Interviewer: This site on an Actinomycetes DUF222 domain-containing protein mixes greasy side chains with charges of both signs. How does a nanobody cover one kind without stranding the other?

The target is: MTSFAGWSAAELTALAKALHEARFAHEPNDSLVWQSPTVIDLHVAALQELERRRPRRPGSGAPSNGERWLRWRGRPEQEVVVRNLARDPELLQRCRDEGAPFVRALLRPFILEDADVDAILSQARATDRWPDGDADSDERTPAP

The starting nanobody is: EVQLVESGGGLVQAGGSLRLSCVASGITIKNDYLAWYRQPPGNERDWVATIWPGRIGYADSVKGRFTVSRDNAKNTLYLQMNSLEPEDTATYYCWDFFERIWGQGTLVTVSS

Co-folded model of the target and the binder:
Amino acid sequence: MTSFAGWSAAELTALAKALHEARFAHEPNDSLVWQSPTVIDLHVAALQELERRRPRRPGSGAPSNGERWLRWRGRPEQEVVVRNLARDPELLQRCRDEGAPFVRALLRPFILEDADVDAILSQARATDRWPDGDADSDERTPAP
Amino acid sequence: EVQLVESGGGLVQAGGSLRLSCVASGITIKNDYLAWYRQPPGNERDWVATIWPGRIGYADSVKGRFTVSRDNAKNTLYLQMNSLEPEDTATYYCWDFFERIWGQGTLVTVSS
């Protein structure tokens, strides 16, 4: 659907970075942005196009990306997602009600095992009483 | 042209320490999404650590032993590896998420 004909790799990279930051860098985040199917689809499409354009040079020594670089476990985005879910009880409840498929869709292109989904929801529940924005030295609150 | 060049690998005894470096050229690493991966002999590449603006993540197997950092003035990403174990033996790669490039790797061998 989305066509990147005429886009340079540099333009696609800038787009992917902007969308990643819009989705994963802000506390509090904007729910119209970070959970928007349109924003998610565009982010995924830009990364997929960058991967499609990646040079295929056998013997170059460049290792295969495989799916491991998209695996969720232990990534710094988790703290942001957990804290933002804790601030959004309706979305957190929806994650619980609709389960892992919804959480996976929300966090595309990252690949989550069931244990990753469980960790996010468990940590968000434990964090749901986290005080907002009171410590400027707090390492868990990014400054936009 | 964007390049990442790893160094600092070598042979070390279990319990020892090493610091790996990844020097970037063609990009500025400040505010960039960088990672360390490792590939044990005969195995697939495994994630080790990621650094992103204001945030750092570690694989469970290295938490508390490894520390990632960057020096913006030297345009260099570091991996400080302490309390090394034989299972840490691998080729370690630096990786830029958005440029989608790897370095050439640096071999770490931990003897028991």
């Amino acid at each position: 659907m989305t066509s990147f004909a005429g886009w340079s790799a540099a333009e696609l990279t800038a787009l992917a970075k902007a969308l990643h930051e819009a989705r994963f860098a802000h506390e509090p985040n904007d729910s119209l942005v970070w959970q928007s199917p349109t924003v998610i689809d565009l982010h995924v499409a830009a990364l997929q196009e960058l991967e499609r354009r990646r040079p295929r040079r056998p013997g170059s020594g460049a290792p295969s990306n495989g799916e491991r670089w998209l695996r969720w476990r232990g990534r710094p985005e988790q703290e942001v997602v957990v804290r933002n879910l804790a601030r959004d009880p309706e979305l957190l409840q929806r994650c619980r009600d609709e389960g892992a498929p919804f959480v996976r869709a929300l966090l595309r292109p990252f690949i989550l095992e069931d244990a990753d989904v469980d960790a996010i929801l468990s940590q968000a529940r434990a964090t749901d009483r986290w005080p907002d924005g009171d410590a400027d030295s707090d390492e868990r609150t990014p400054a936009p | 042209e964007v390049q990442l060049v790893e160094s600092g690998g070598g042979l070390v005894q279990a319990g020892g320490s090493l610091r790996l470096s990844c020097v970037a050229s063609g990009i500025t690493i400040k505010n960039d999404y960088l990672a360390w991966y490792r590939q044990p002999p005969g195995n697939e590449r495994d994630w080790v650590a990621t650094i992103w603006p204001g945030r750092i993540g570690y694989a469970d197997s290295v938490k508390g032993r490894f520390t990632v950092s960057r020096d913006n003035a030297k345009n260099t990403l570091y991996l400080q590896m302490n309390s090394l174990e034989p299972e840490d033996t691998a080729t370690y790669y630096c990786w830029d998420f958005f440029e989608r490039i790897w370095g050439q790797g640096t071999l770490v061998t931990v003897s028991s």

Designer: Each replacement shifts that balance. All structures and binding effects here come from computation, and none is measured. Numbering runs sequentially along each chain, without an antibody scheme.

Interviewer: What about D to Q at position 32 in CDR1, with R to K at position 100 in CDR3?

Designer: This design is predicted to bind far more weakly. D32 and R100 form salt bridges with target K17 and E51. Glutamine loses the charge and lysine shortens the reach, but no reliable pose emerges to separate their effects.

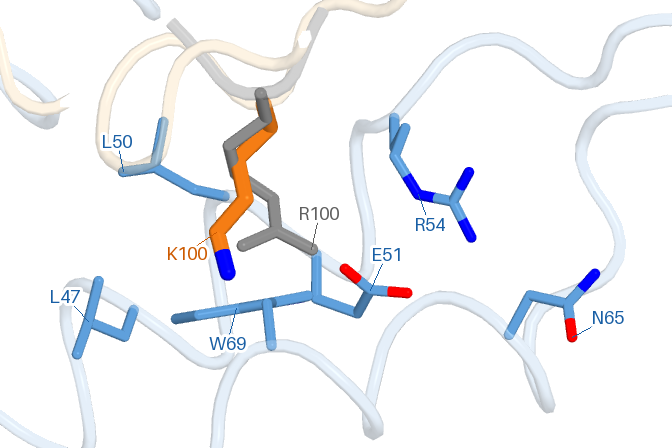
R to K at position 100 near target L50, E51 and W69, with the old side chain gray, the new orange and target residues blue. Dashes in these pictures mark polar contacts in a single prediction; the text goes by what most predictions agree on, which may be fewer bonds.

Interviewer: And Y to L at position 33 in CDR1, with G to L at position 57 in CDR2?

Designer: The pair is predicted to diminish binding sharply. Y33 rests against target H20 and hydrogen-bonds to target R75 and E77, bonds that leucine's side chain cannot make. G57 only grazes the target. The new arrangement is uncertain.

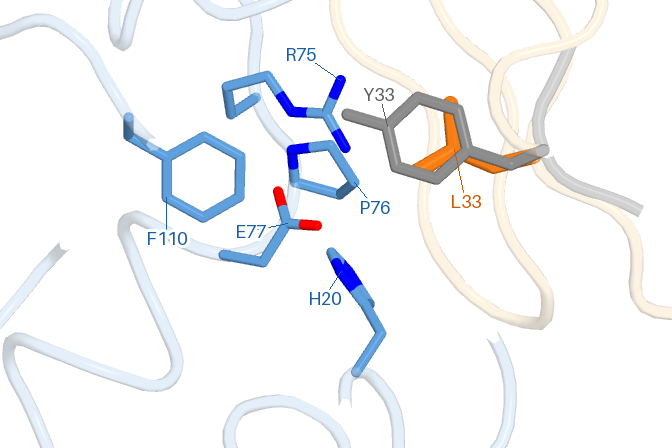
Y to L at position 33, near target H20, R75 and E77.

Interviewer: Suppose Y to L at position 33 accompanies R to Y at position 100?

Designer: Predicted binding is worse. L33 keeps only target H20. Y100 lies against target L50, E51 and W69 and bonds to the backbone of target L47, but the salt bridge disappears. Either polar loss could matter.

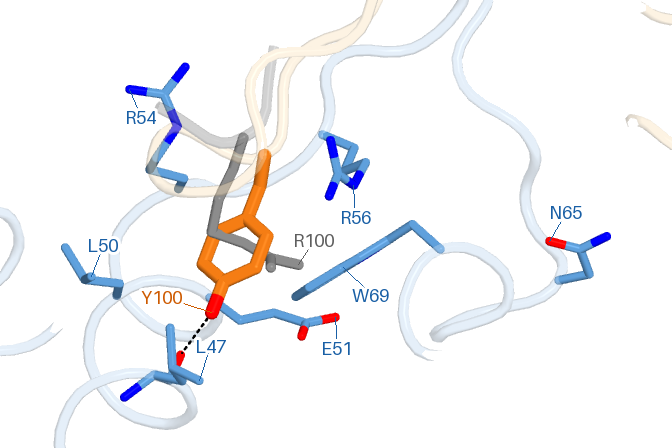
R to Y at position 100, near target L47, L50, E51 and W69.

Interviewer: What of P to L at position 53 in CDR2, with F to Y at position 98 in CDR3?

Designer: This is predicted to bind more tightly and becomes the parent sequence. L53 reaches target E21, where proline had no steady contact. Y98 gives up target A16 but hydrogen-bonds to target H20. Either addition may help.

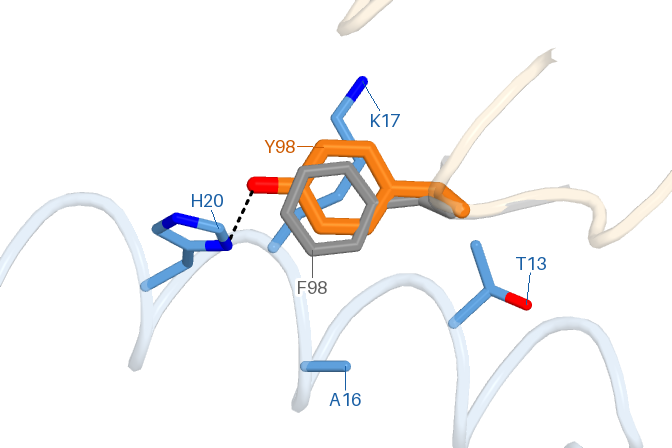
F to Y at position 98, near target A16, K17 and H20.

Interviewer: Then W to N at position 52 in CDR2, with R to K at position 100?

Designer: It is predicted to bind worse than the parent sequence. W52 spreads across target H20, E21, F24, A25, P76 and E77, whereas asparagine offers just a hydrogen bond to H20. K100 reaches target G61 but lacks the salt bridge to target E51.

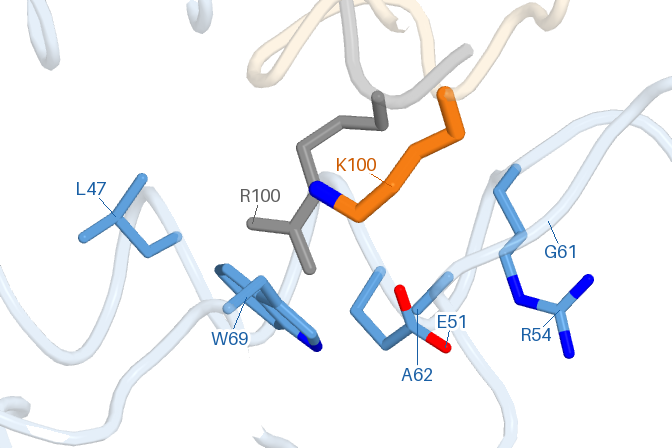
R to K at position 100, near target E51, R54, G61 and W69.

Interviewer: How about W to K at position 52 and I to V at position 56, both in CDR2?

Designer: Binding is predicted to be much weaker. The model cannot place this nanobody convincingly. I56 only brushes target P76, so losing tryptophan's broad face seems the likelier cause.

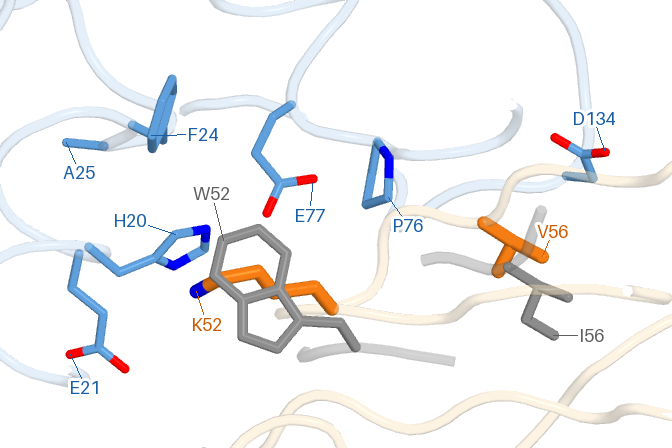
W to K at position 52 and I to V at position 56, near target H20, F24 and P76.

Interviewer: And Y back to F at position 98, with R to M at position 100?

Designer: These are predicted to boost binding, and both carry forward. F98 loses the hydrogen bond but adds target A16 and L47. M100 trades the salt bridge for packing along target L50, E51, R54 and W69. A neutral, flexible chain plausibly suits a greasy patch beside a positive charge.

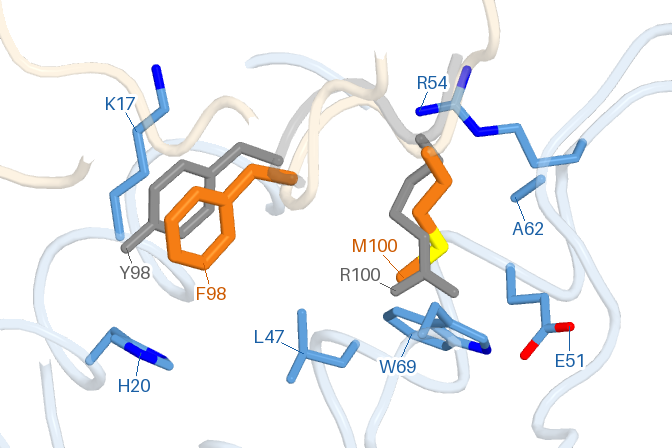
R to M at position 100 and Y to F at position 98, near target H20, L47, E51 and W69.

Interviewer: What about W to H at position 52, with W to I at position 95 in CDR3?

Designer: The design is predicted to bind far worse. H52 hardly reaches the surface tryptophan covered, and I95 only skims target W69, where W95 also met target A62 and P63. Both smaller side chains probably leave gaps.

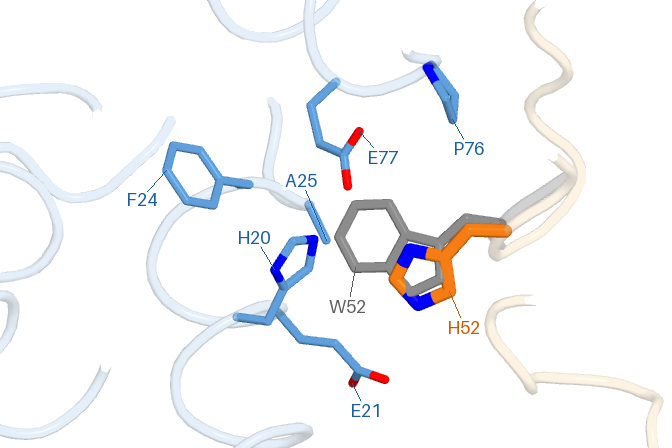
W to H at position 52, near target H20, E21, F24 and E77.

Interviewer: And Y to H at position 58 in CDR2, with W to Q at position 95?

Designer: Predicted binding is essentially unchanged, and the parent sequence stays. Either residue at 58 merely grazes target G74. Q95 loses most of tryptophan's packing, while framework Y37 picks up target W69. That suggests position 52 caused more of the previous loss.

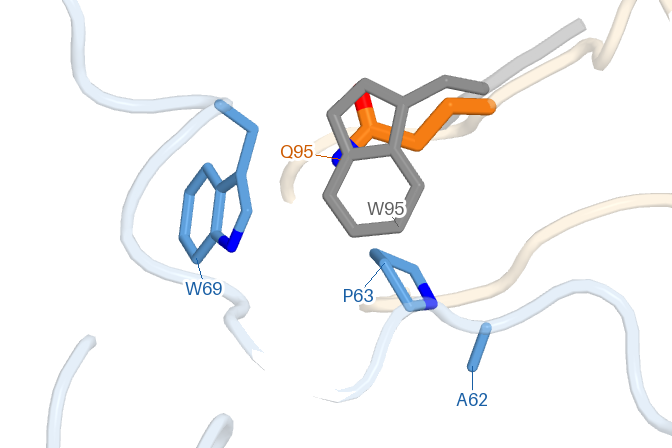
W to Q at position 95, near target A62, P63 and W69.

Interviewer: What follows from Y to G at position 33 and F to Q at position 98?

Designer: Together they are predicted to diminish binding greatly. Both original rings lean on target H20. Glycine removes one side chain and glutamine makes the other polar, leaving no dependable pose to inspect.

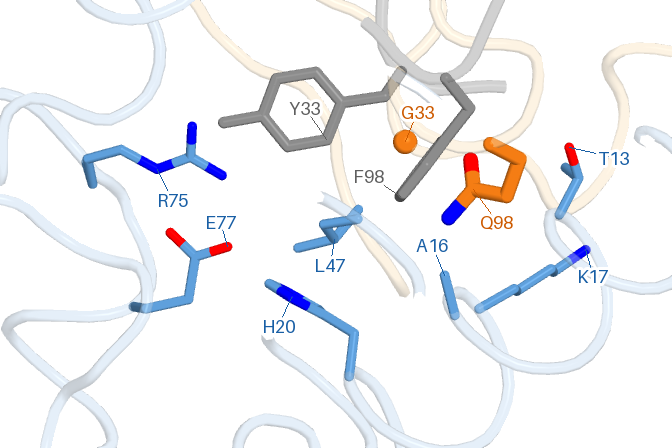
Y to G at position 33 and F to Q at position 98, near target K17, H20 and E77.

Interviewer: How about T to S at position 50 in CDR2, with F to M at position 98?

Designer: This is predicted to bind more weakly. Serine keeps threonine's contact with target P76. M98 retains target A16, K17 and H20 but misses L47. A flat ring may fit better, though the contacts say little.

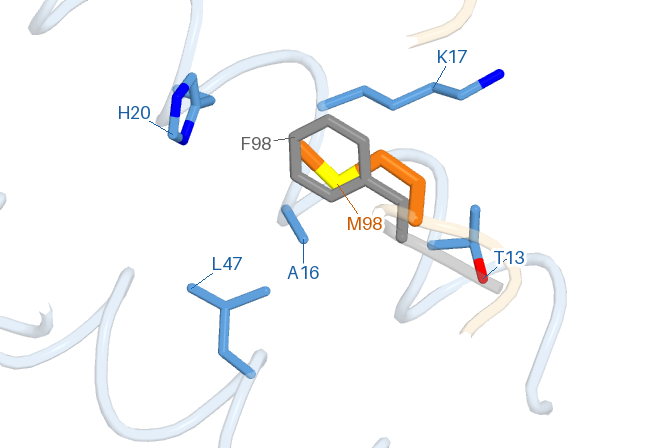
F to M at position 98, near target A16, K17, H20 and L47.

Interviewer: And F to L at position 97 with I to Y at position 101, both in CDR3?

Designer: The result is predicted to bind better and becomes the parent sequence. L97 keeps target L47 and L70 but releases H20 and W69. Position 101 still only brushes target R54. Framework Y37 and W47 gain contacts with target W69 and R75 respectively, so the smaller leucine may let the framework settle closer.

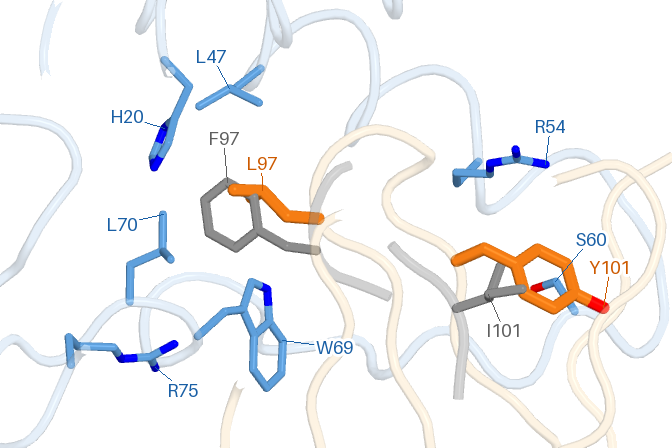
F to L at position 97 and I to Y at position 101, near target L47, R54, W69 and L70.

Interviewer: What about R to G at position 55 in CDR2, with F to Y at position 98?

Designer: It is predicted to bind much more weakly. Glycine abandons arginine's salt bridge with target E27, hydrogen bond to target A25's backbone and packing against target V80. Y98 keeps the ring's packing but loses a backbone bond to target T13. Arginine's removal looks the larger loss.

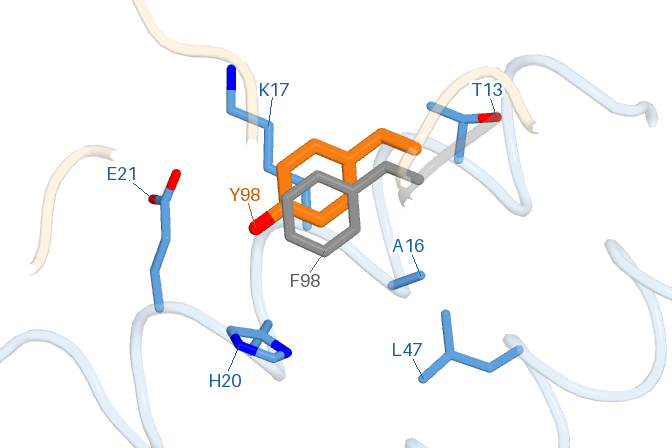
F to Y at position 98, near target T13, A16, K17 and H20.

Interviewer: Suppose F to Y at position 98 comes with Y to E at position 101?

Designer: That is predicted to diminish binding. Y98 preserves phenylalanine's contacts, and E101 gains a salt bridge with target R57, while binder W95 loses target L70. The contacts do not clearly explain the decline.

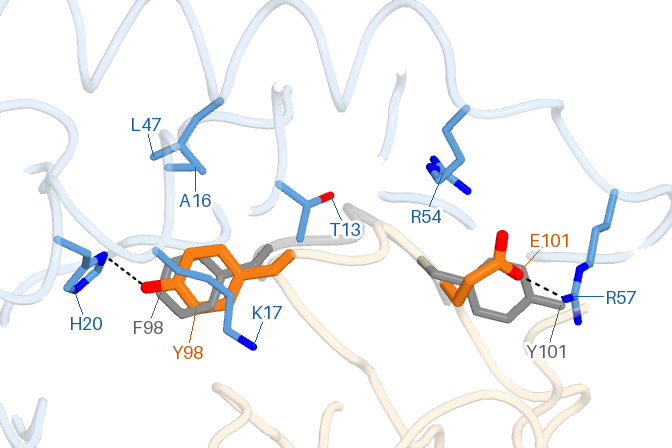
F to Y at position 98 and Y to E at position 101, near target H20, R54 and R57.

Interviewer: And G to N at position 57, with M to H at position 100?

Designer: Predicted binding is far worse. N57 presses against target G74 and P76, which glycine only skimmed. H100 hydrogen-bonds to target E51 and R54 but loses L47. Binder Y37, W47 and T50 all release target R75, so the added bulk at 57 may displace that loop.

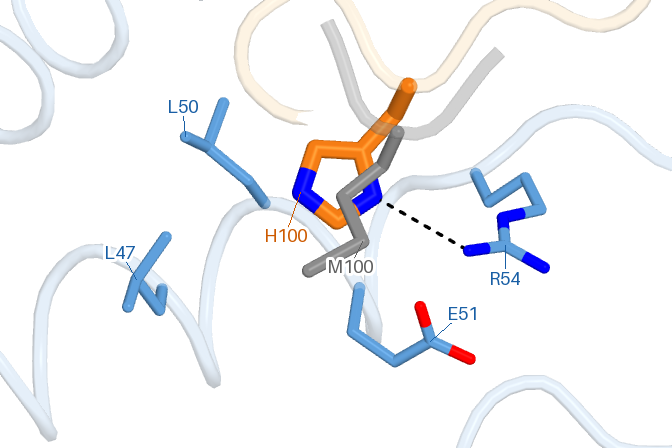
M to H at position 100, near target L47, L50, E51 and R54.

Interviewer: What of Y to V at position 33, with E to D at position 99 in CDR3?

Designer: The pair is predicted to bind far more weakly. V33 scarcely reaches target H20 and E77, which tyrosine held. D99 loses glutamate's salt bridge and backbone bond to target R54. Both replacements may simply be too short.

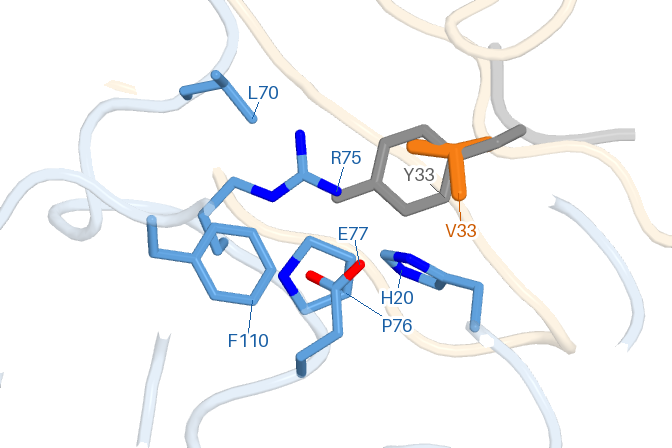
Y to V at position 33, near target H20, R75 and E77.

Interviewer: And Y to D at position 33, with L to Y at position 53?

Designer: This is predicted to bind much worse. D33 keeps none of tyrosine's steady contacts, and target E77 may repel it. Y53 adds a hydrogen bond to target E21 and packing against target A25, apparently too little to compensate.

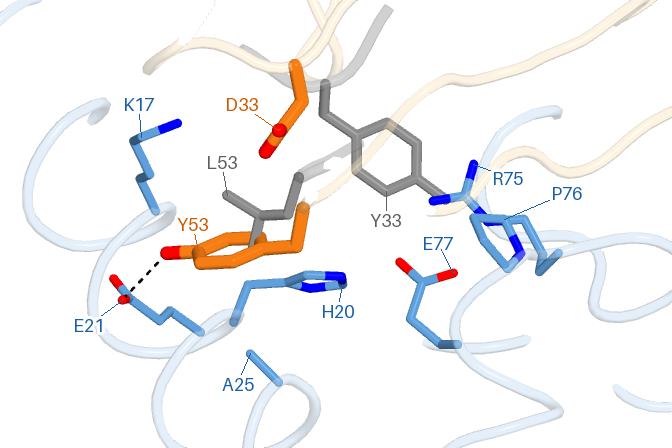
Y to D at position 33 and L to Y at position 53, near target H20, E21, A25 and E77.

Interviewer: Which design comes out best?

Designer: The one carrying P to L at position 53, F to L at position 97, R to M at position 100 and I to Y at position 101. It is predicted to bind far more tightly than the start, with a confidently modelled interface.

Its sequence is: EVQLVESGGGLVQAGGSLRLSCVASGITIKNDYLAWYRQPPGNERDWVATIWLGRIGYADSVKGRFTVSRDNAKNTLYLQMNSLEPEDTATYYCWDLFEMYWGQGTLVTVSS

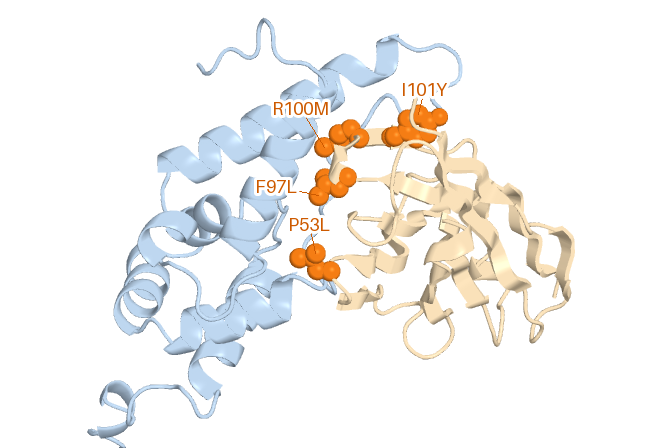
The final complex, with the target pale blue, the binder pale orange and side chains that differ from the start as orange spheres.

Interviewer: So what does this target want?

Designer: The predictions favor aromatic Y33, W52 and F98 around target H20, and flexible, nonpolar L97 and M100 against target L47 and its neighboring leucines. They keep binder D32, R55 and E99 paired with target K17, E27 and R54, and framework Y37 and W47 against the target loop bearing W69 and R75. Positions 58 and 95 look more tolerant.

Replacements come in pairs, so individual credit remains an inference. Still, the predictions argue against giving up the rings at 33 and 52, stripping R55, enlarging G57, or accepting lost packing for an extra polar contact.